Substitutions in a minibinder against a DUF4258 protein

The starting design is a 76-residue helical minibinder, modelled against a DUF4258 domain-containing protein from Campylobacterales. All structures and outcomes here are model predictions, not experimental results.

Target sequence: MKYKLTGHAIDVMTSRGITIEWIERAVESPSFHTSISDFEEHFFKTIEEVSNWCLKVVVNPTSMKIVTAYFDRNMRKKGCKDEN

Starting design: QSEKEEKKKLKKFRKIFYRYVKELKEDPEMNERIIRRYFKYFEKQLKKKNLSKKNKANFMKELEKEFEKLLKKVSQ

The predicted pose of the binder on its target:
């Protein structure tokens, strides 16, 4: 994976039970992703092991670092994809 | 769990672990705080796995050994 985990990202992964493997799936083969700014990009991936919940991974593409990750309930309702 | 299924799970976990140990060794910005956070992550992942007590204990020693090496290198 070309992104490095920040200390915050590792902490939330540990506390939320999000695995390195799921992070890698999301950034390498996303269900979809969208650029918010030069400093923020969102990657979304359906995770079969957790009832097809939608994992959101927030990346700073300028620093090449993963900022945080969590299961996004609103995006799960949208099928973990762009509404289009 | 069969011995074969447990060996597969352990092999997969070991592969991910050593890939990240290598990445940590090669990162010039790596510091003690980041190393300790990775240790906590892998420790928790190992404890949660459905593995025998013997295999968990053996791999826990492996985790501790590798992270002690990383911490020693960063303190140089």
């Amino acid at each position: 994976m070309k992104y490095k985990l920040t200390g915050h990202a590792i902490d939330v992964m540990t506390s939320r039970g999000i695995t390195i493997e799921w992070i890698e799936r999301a950034v390498e083969s996303p269900s979809f992703h969208t650029s918010i700014s030069d400093f923020e990009e969102h990657f979304f991936k359906t995770i079969e092991e957790v009832s097809n919940w939608c994992l959101k991974v927030v990346v700073n593409p300028t620093s090449m670092k993963i900022v945080t990750a969590y299961f996004d309930r609103n995006m799960r309702k949208k099928g973990c994809k762009d509404e289009n | 769990q069969s011995e074969k299924e447990e060996k597969k799970k352990l092999k997969k976990f070991r592969k991910i672990f050593y890939r990240y140990v290598k990445e940590l060794k090669e990162d010039p910005e790596m510091n003690e705080r980041i190393i300790r956070r990775y240790f906590k992550y892998f420790e928790k992942q190992l404890k949660k796995k459905n593995l025998s007590k013997k295999n968990k204990a053996n791999f826990m020693k492996e985790l501790e050994k590798e992270f002690e090496k990383l911490l020693k290198k960063v303190s140089q």

The binder's second helix supplies most of the contacts. R37 lies against target G7, I10 and D11, Y38 against target L5 and I10, and Y41 against target M13, T19 and I20. F42 and K44 meet target I20 and T14, respectively. From the first helix, Y20 touches target I20 and hydrogen-bonds to target E24. Binder K12, R19 and D27 form salt bridges with target E21, E24 and K4, in that order. Every substitution is in the binder and is judged against the reference, the best design so far.

Trial 1 is F42L/K48L. F42 rests on target I20, and K48 grazes target G17. The pair is predicted to weaken binding sharply. No reliable pose emerges. Leucine may cover I20 less well than a ring does, but the two substitutions cannot be separated.

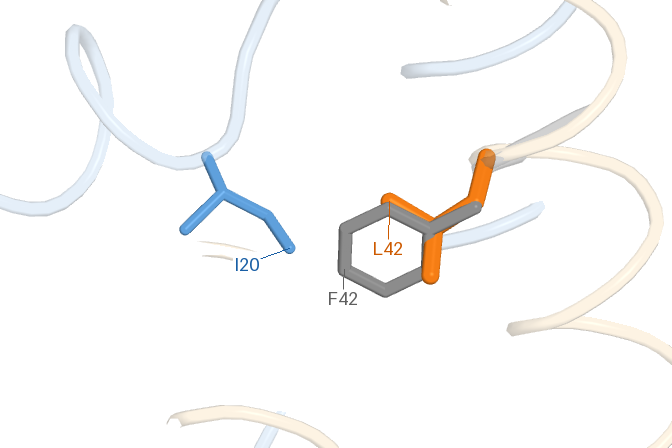
F42L near target I20, overlaid on the reference pose, with the old side chain gray, the new one orange and the target blue. Only one of the repeated predictions is pictured each time, with dashes for its possible hydrogen bonds; the discussion ignores those that don't recur across predictions.

Trial 2 is R33Y/Y38F. R33 has no lasting target contact, while Y38 sits on target L5 and I10. Modelled engagement of the target falls steeply. The model cannot place this variant with confidence, so there are no contacts to explain why.

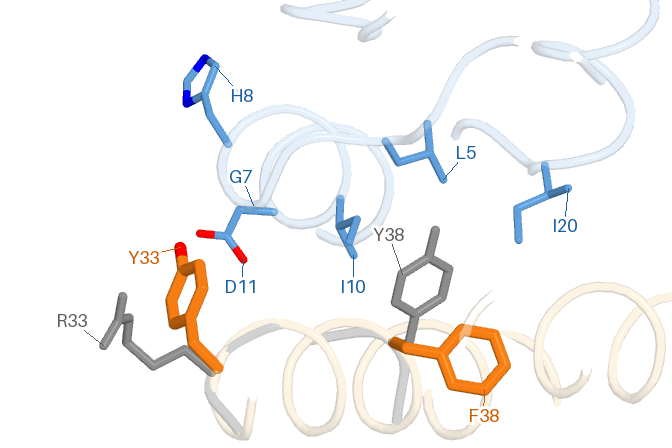
R33Y/Y38F overlaid on the reference pose, near target L5, G7, I10 and D11.

Trial 3 is K44V/K48R. K44 touches target T14 and hydrogen-bonds to its backbone, and K48 skims target G17. Here predicted binding gets better, and the variant becomes the reference. V44 keeps the T14 contact without the hydrogen bond, R48 brushes target T14 and G17, and binder I16 now reaches target I20. A compact nonpolar group may suit threonine's methyl, though neither substitution is tested alone.

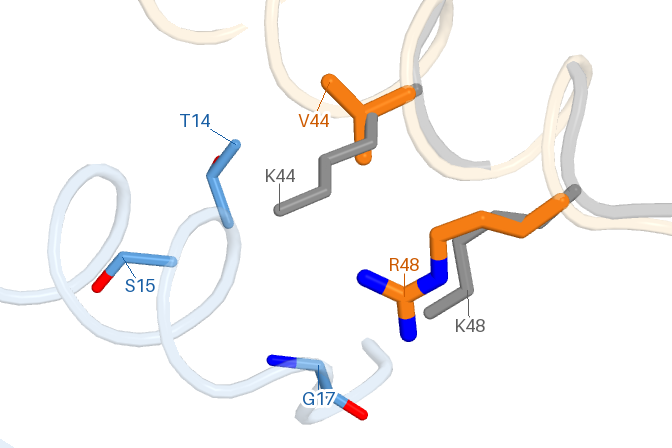
K44V/K48R beside target T14, S15 and G17.

Trial 4 is I34T/Y38F. I34 just reaches target G7, and Y38 covers target L5 and I10. The pair leaves predicted binding about unchanged and is not kept. T34 makes no steady contact, while F38 preserves both of tyrosine's. Binder Y20 gains target L5 but loses its bond to target E24. R37 leaves target I10, and the D27 bridge to target K4 opens. These lost contacts seem dispensable here.

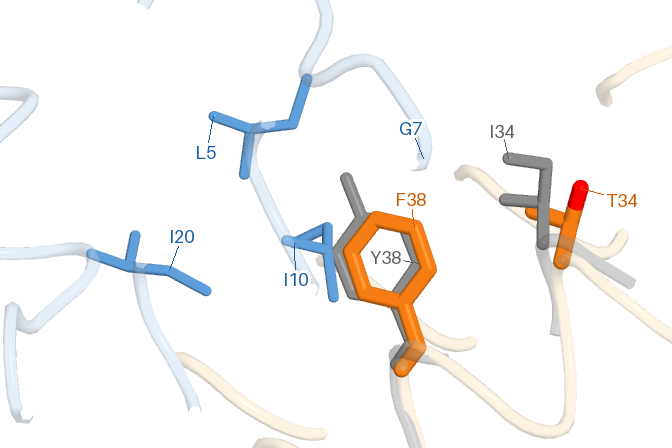
I34T/Y38F with target L5, G7, I10 and I20.

Trial 5 is D27N/R37K. D27 pairs with target K4, and R37 lies along target G7, I10 and D11, forming a salt bridge to D11. Computed engagement drops heavily. Neutral N27 loses its partner, K37 retains arginine's contacts, and binder E29 pairs with target K65. The contacts explain little, since trial 4 loses the K4 bridge without evident cost.

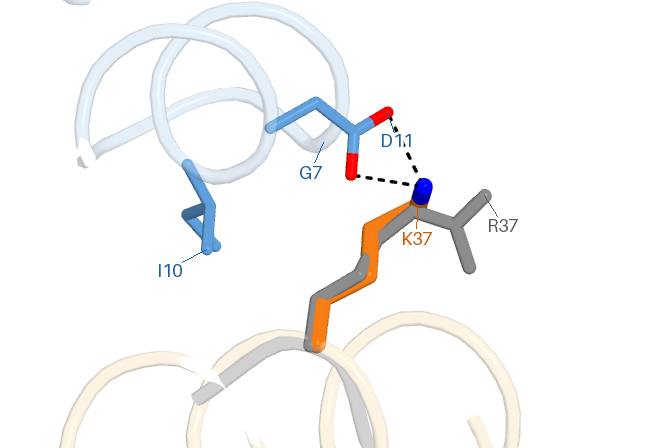
R37K against target G7, I10 and D11.

Trial 6 is Y20L/Y41Q. Y20 touches target I20 and bonds to target E24. Y41 spans target M13, T19 and I20 and hydrogen-bonds to the I20 backbone. Binding is expected to get much worse. The variant has no dependable pose, plausibly because two rings leave the hydrophobic patch around I20 together.

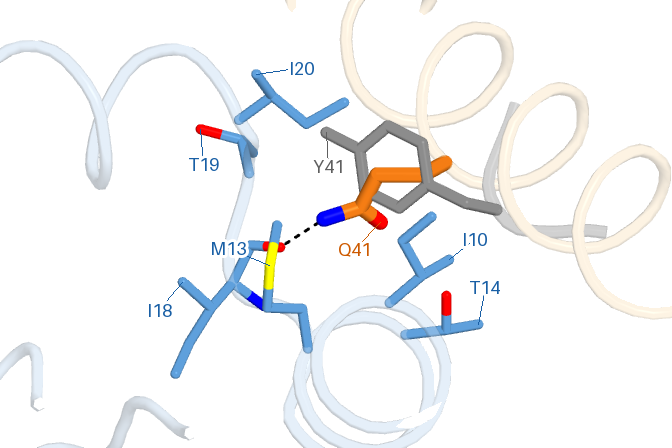
Y41Q among target M13, T19 and I20.

Trial 7 is D27W/Y41T, replacing the partner of target K4 and the ring over target M13, T19 and I20. The pair greatly weakens predicted binding. No convincing complex forms. Threonine has a hydroxyl but is probably too short to stand in for tyrosine, and the bulky W27 may also contribute.

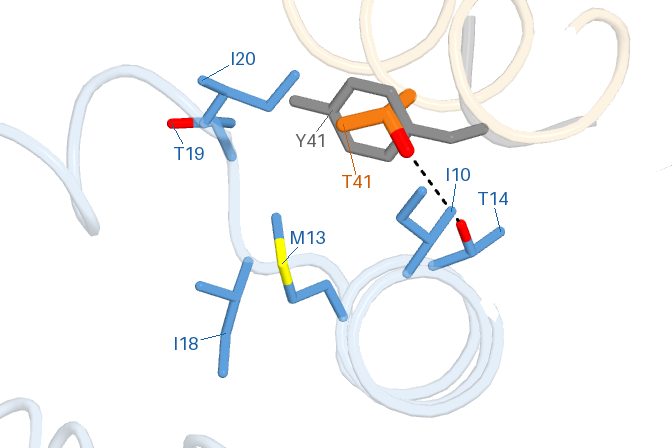
D27W/Y41T, shown at position 41 with target M13, T19 and I20.

Trial 8 is I34V/R37N. I34 grazes target G7, and R37 contacts target G7, I10 and D11. Modelled engagement wanes. V34 still grazes G7, while N37 bonds to the G7 backbone and touches I10. Binder Y41 trades target M13 for I10, and E29 pairs with target K65. Nothing replaces the salt bridge to D11, which may account for the decline.

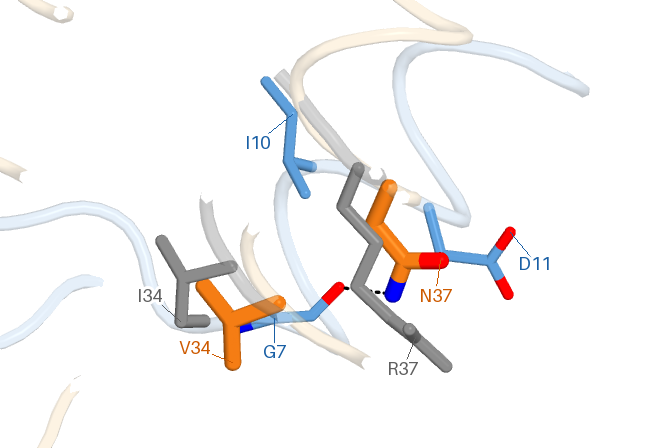
I34V/R37N facing target G7, I10 and D11.

Trial 9 is Y38F/V44F. Y38 lies on target L5 and I10, and V44 on target T14. Predicted binding gets far worse. Both phenylalanines keep those contacts, though binder Y20 loses its bond to target E24. Trial 4 tolerates both that loss and F38, so a bulky ring at 44 is the suspect, although the contacts show no cause.

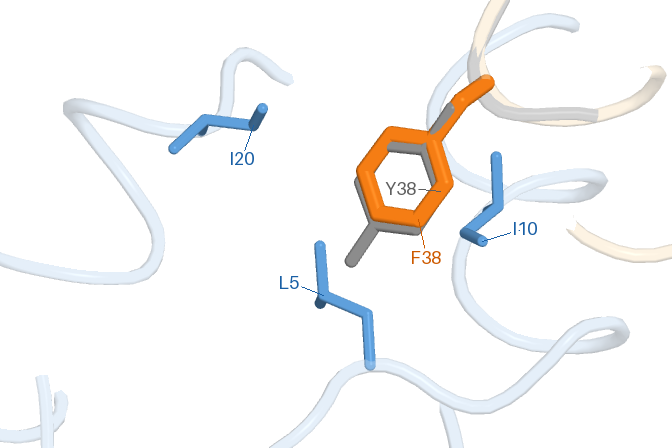
Y38F beside target L5, I10 and I20.

Trial 10 is Y38W/Y41F. Y38 covers target L5 and I10, and Y41 meets target M13, T19 and I20, bonding to the I20 backbone. The pair is computed to weaken binding severely. The pose shifts, with W38 touching only I10 and F41 spreading over L5, I10, M13 and I20. Binder Y20 leaves target I20 and E24 for the L5 backbone, R19 moves to the backbone of target M1, and K12 takes over E24. Phenylalanine cannot make the hydrogen bond of Y41, and losing that anchor, or adding bulk at 38, may displace the binder.

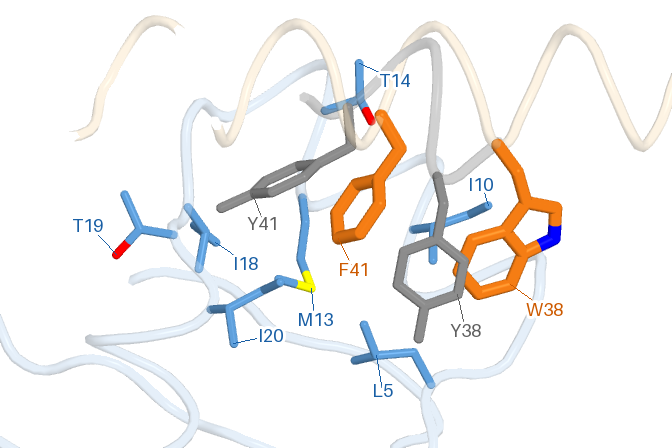
Y38W/Y41F with target L5, I10, M13 and I20.

Trial 11 is R37S/Y38F. R37 contacts target G7, I10 and D11, and Y38 contacts target L5 and I10. Predicted engagement holds roughly steady, and the reference stays. S37 hydrogen-bonds to D11, F38 keeps its packing, and binder R33 forms a new salt bridge to D11. Binder Y20 trades target E24 for L5, and Y41 trades target M13 for I10. The new partners for D11 may make up for the missing arginine.

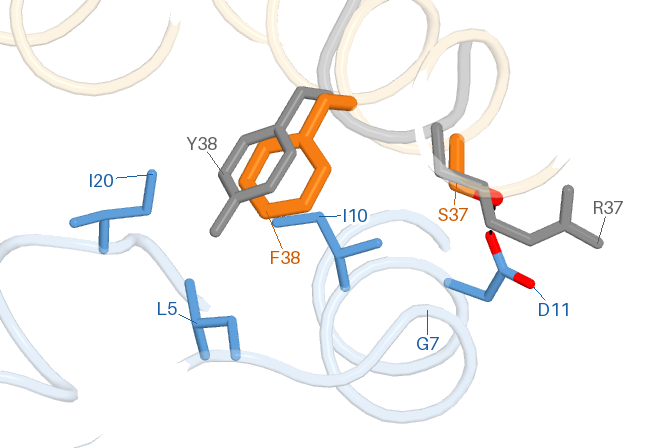
R37S/Y38F near target L5, G7, I10 and D11.

Trial 12 is Y38I/K49S. Y38 rests on target L5 and I10, while K49, in a loop, has no regular target contact. Binding is expected to get much worse. The model finds no trustworthy pose. Branched isoleucine may fail to span L5 and I10 as a flat ring does, though S49 could share the blame.

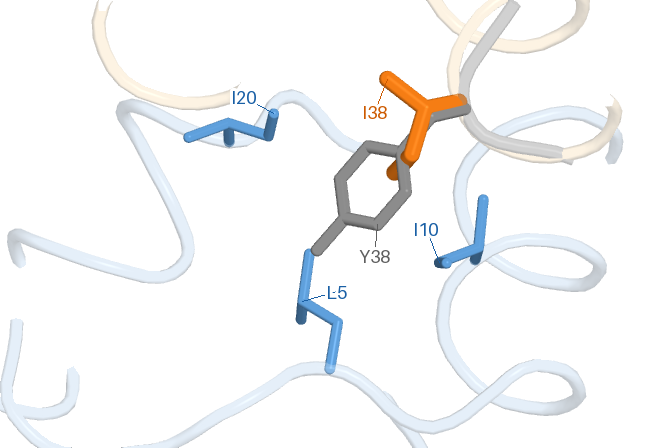
Y38I overlaid on the reference pose, near target L5, I10 and I20.

Trial 13 is K40R/Y41E. K40 brushes target T14, and Y41 covers target M13, T19 and I20. The pair strongly weakens predicted binding. The pose is left uncertain. K40R conserves charge, so the likelier cause is a carboxylate placed on a largely nonpolar surface.

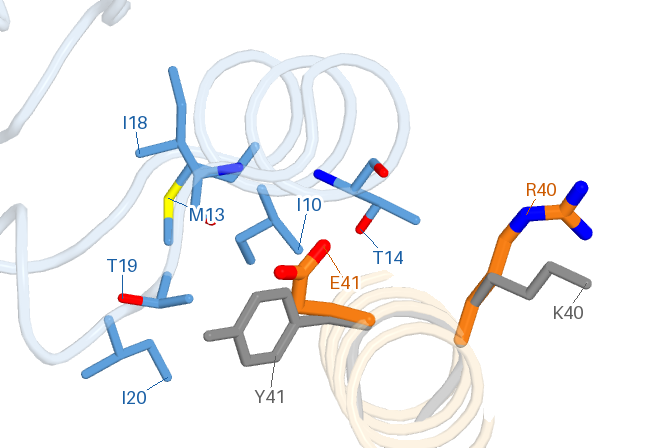
K40R/Y41E overlaid on the reference pose, near target M13, T14, T19 and I20.

Trial 14 is N31D/R33Y. Neither N31, in the loop before the second helix, nor R33 touches the target steadily. Modelled engagement intensifies, and this variant becomes the reference. D31 and Y33 make no steady contact either, so the interface does not explain the gain. Aspartate might stabilize the start of the helix. Y33 also appears in trial 2, so it is evidently not harmful in every setting.

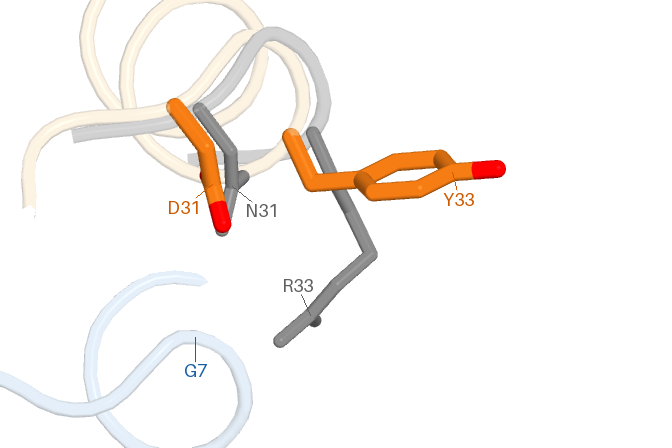
N31D/R33Y near target G7.

Trial 15 is Y38F/K61A. Y38 lies on target L5 and I10, and K61, in the third helix, makes no steady target contact. Predicted binding gets worse. F38 keeps its contacts, and A61 makes none. Binder R48 gains a bond to the backbone of target T14, but R37 no longer packs against target G7 and D11, a loosening that may matter.

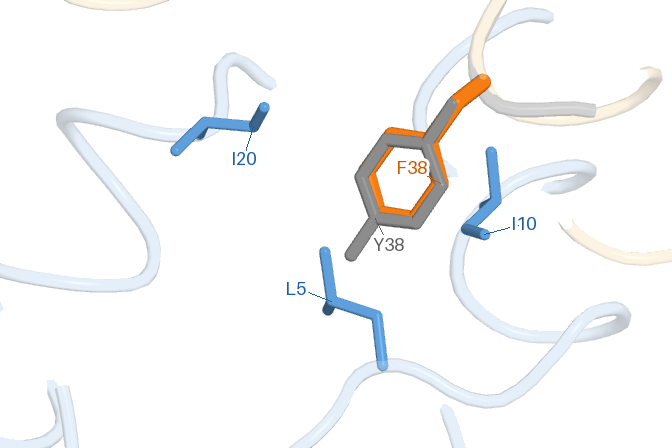
Y38F against target L5, I10 and I20.

Trial 16 is K22R/Y38F. K22, in the first helix, has no steady target contact, and Y38 touches target L5 and I10. The pair weakens predicted binding. R22 makes no steady contact and F38 keeps both, leaving no visible cause. Trials 15 and 16 share F38, hinting that the tyrosine hydroxyl helps in this reference.

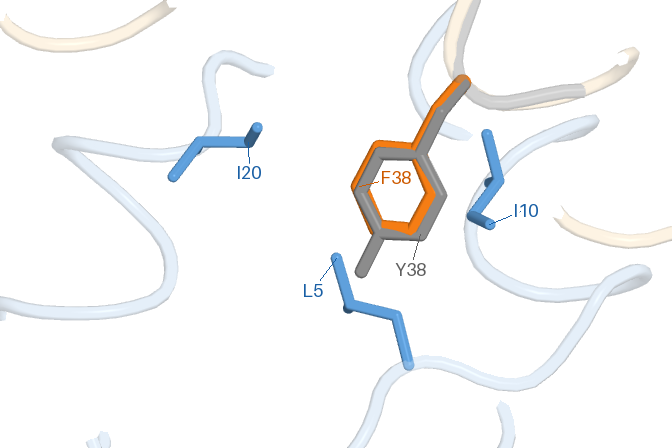
Y38F with target L5, I10 and I20.

The best design is that of trial 14. It carries N31D/R33Y/K44V/K48R and is predicted to bind better than the start, with a confidently modelled interface.

Final design: QSEKEEKKKLKKFRKIFYRYVKELKEDPEMDEYIIRRYFKYFEVQLKRKNLSKKNKANFMKELEKEFEKLLKKVSQ

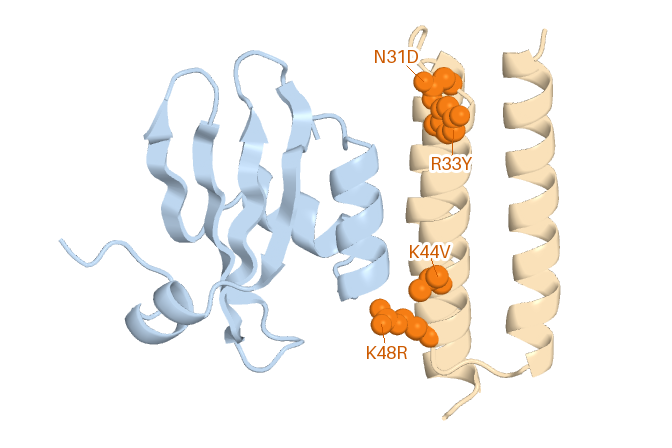
The final complex, with the target pale blue, the binder pale orange and the side chains that differ from the start as orange spheres.

The predictions favor aromatic side chains over the target's hydrophobic patch of L5, I10, M13 and I20, with the caveat that every trial changes two residues. Binder position 41 appears to want tyrosine, whose ring packs while the residue also bonds to the target backbone. Every variant replacing it fares far worse. Tyrosine is also preferred at 38, where phenylalanine is sometimes tolerated but never accompanies a gain, and tryptophan and isoleucine accompany large losses. Y20 and F42 are best kept against target I20.

Around this patch, the models favor a partner for target D11, supplied by binder R37, and a compact V44 on target T14, together with R48. The best design also has D31 and Y33, and retains the salt bridges from K12, R19 and D27 to target E21, E24 and K4. The predictions argue against short or charged side chains at 41, leucine in place of the rings at 20 and 42, and probably a large ring at 44.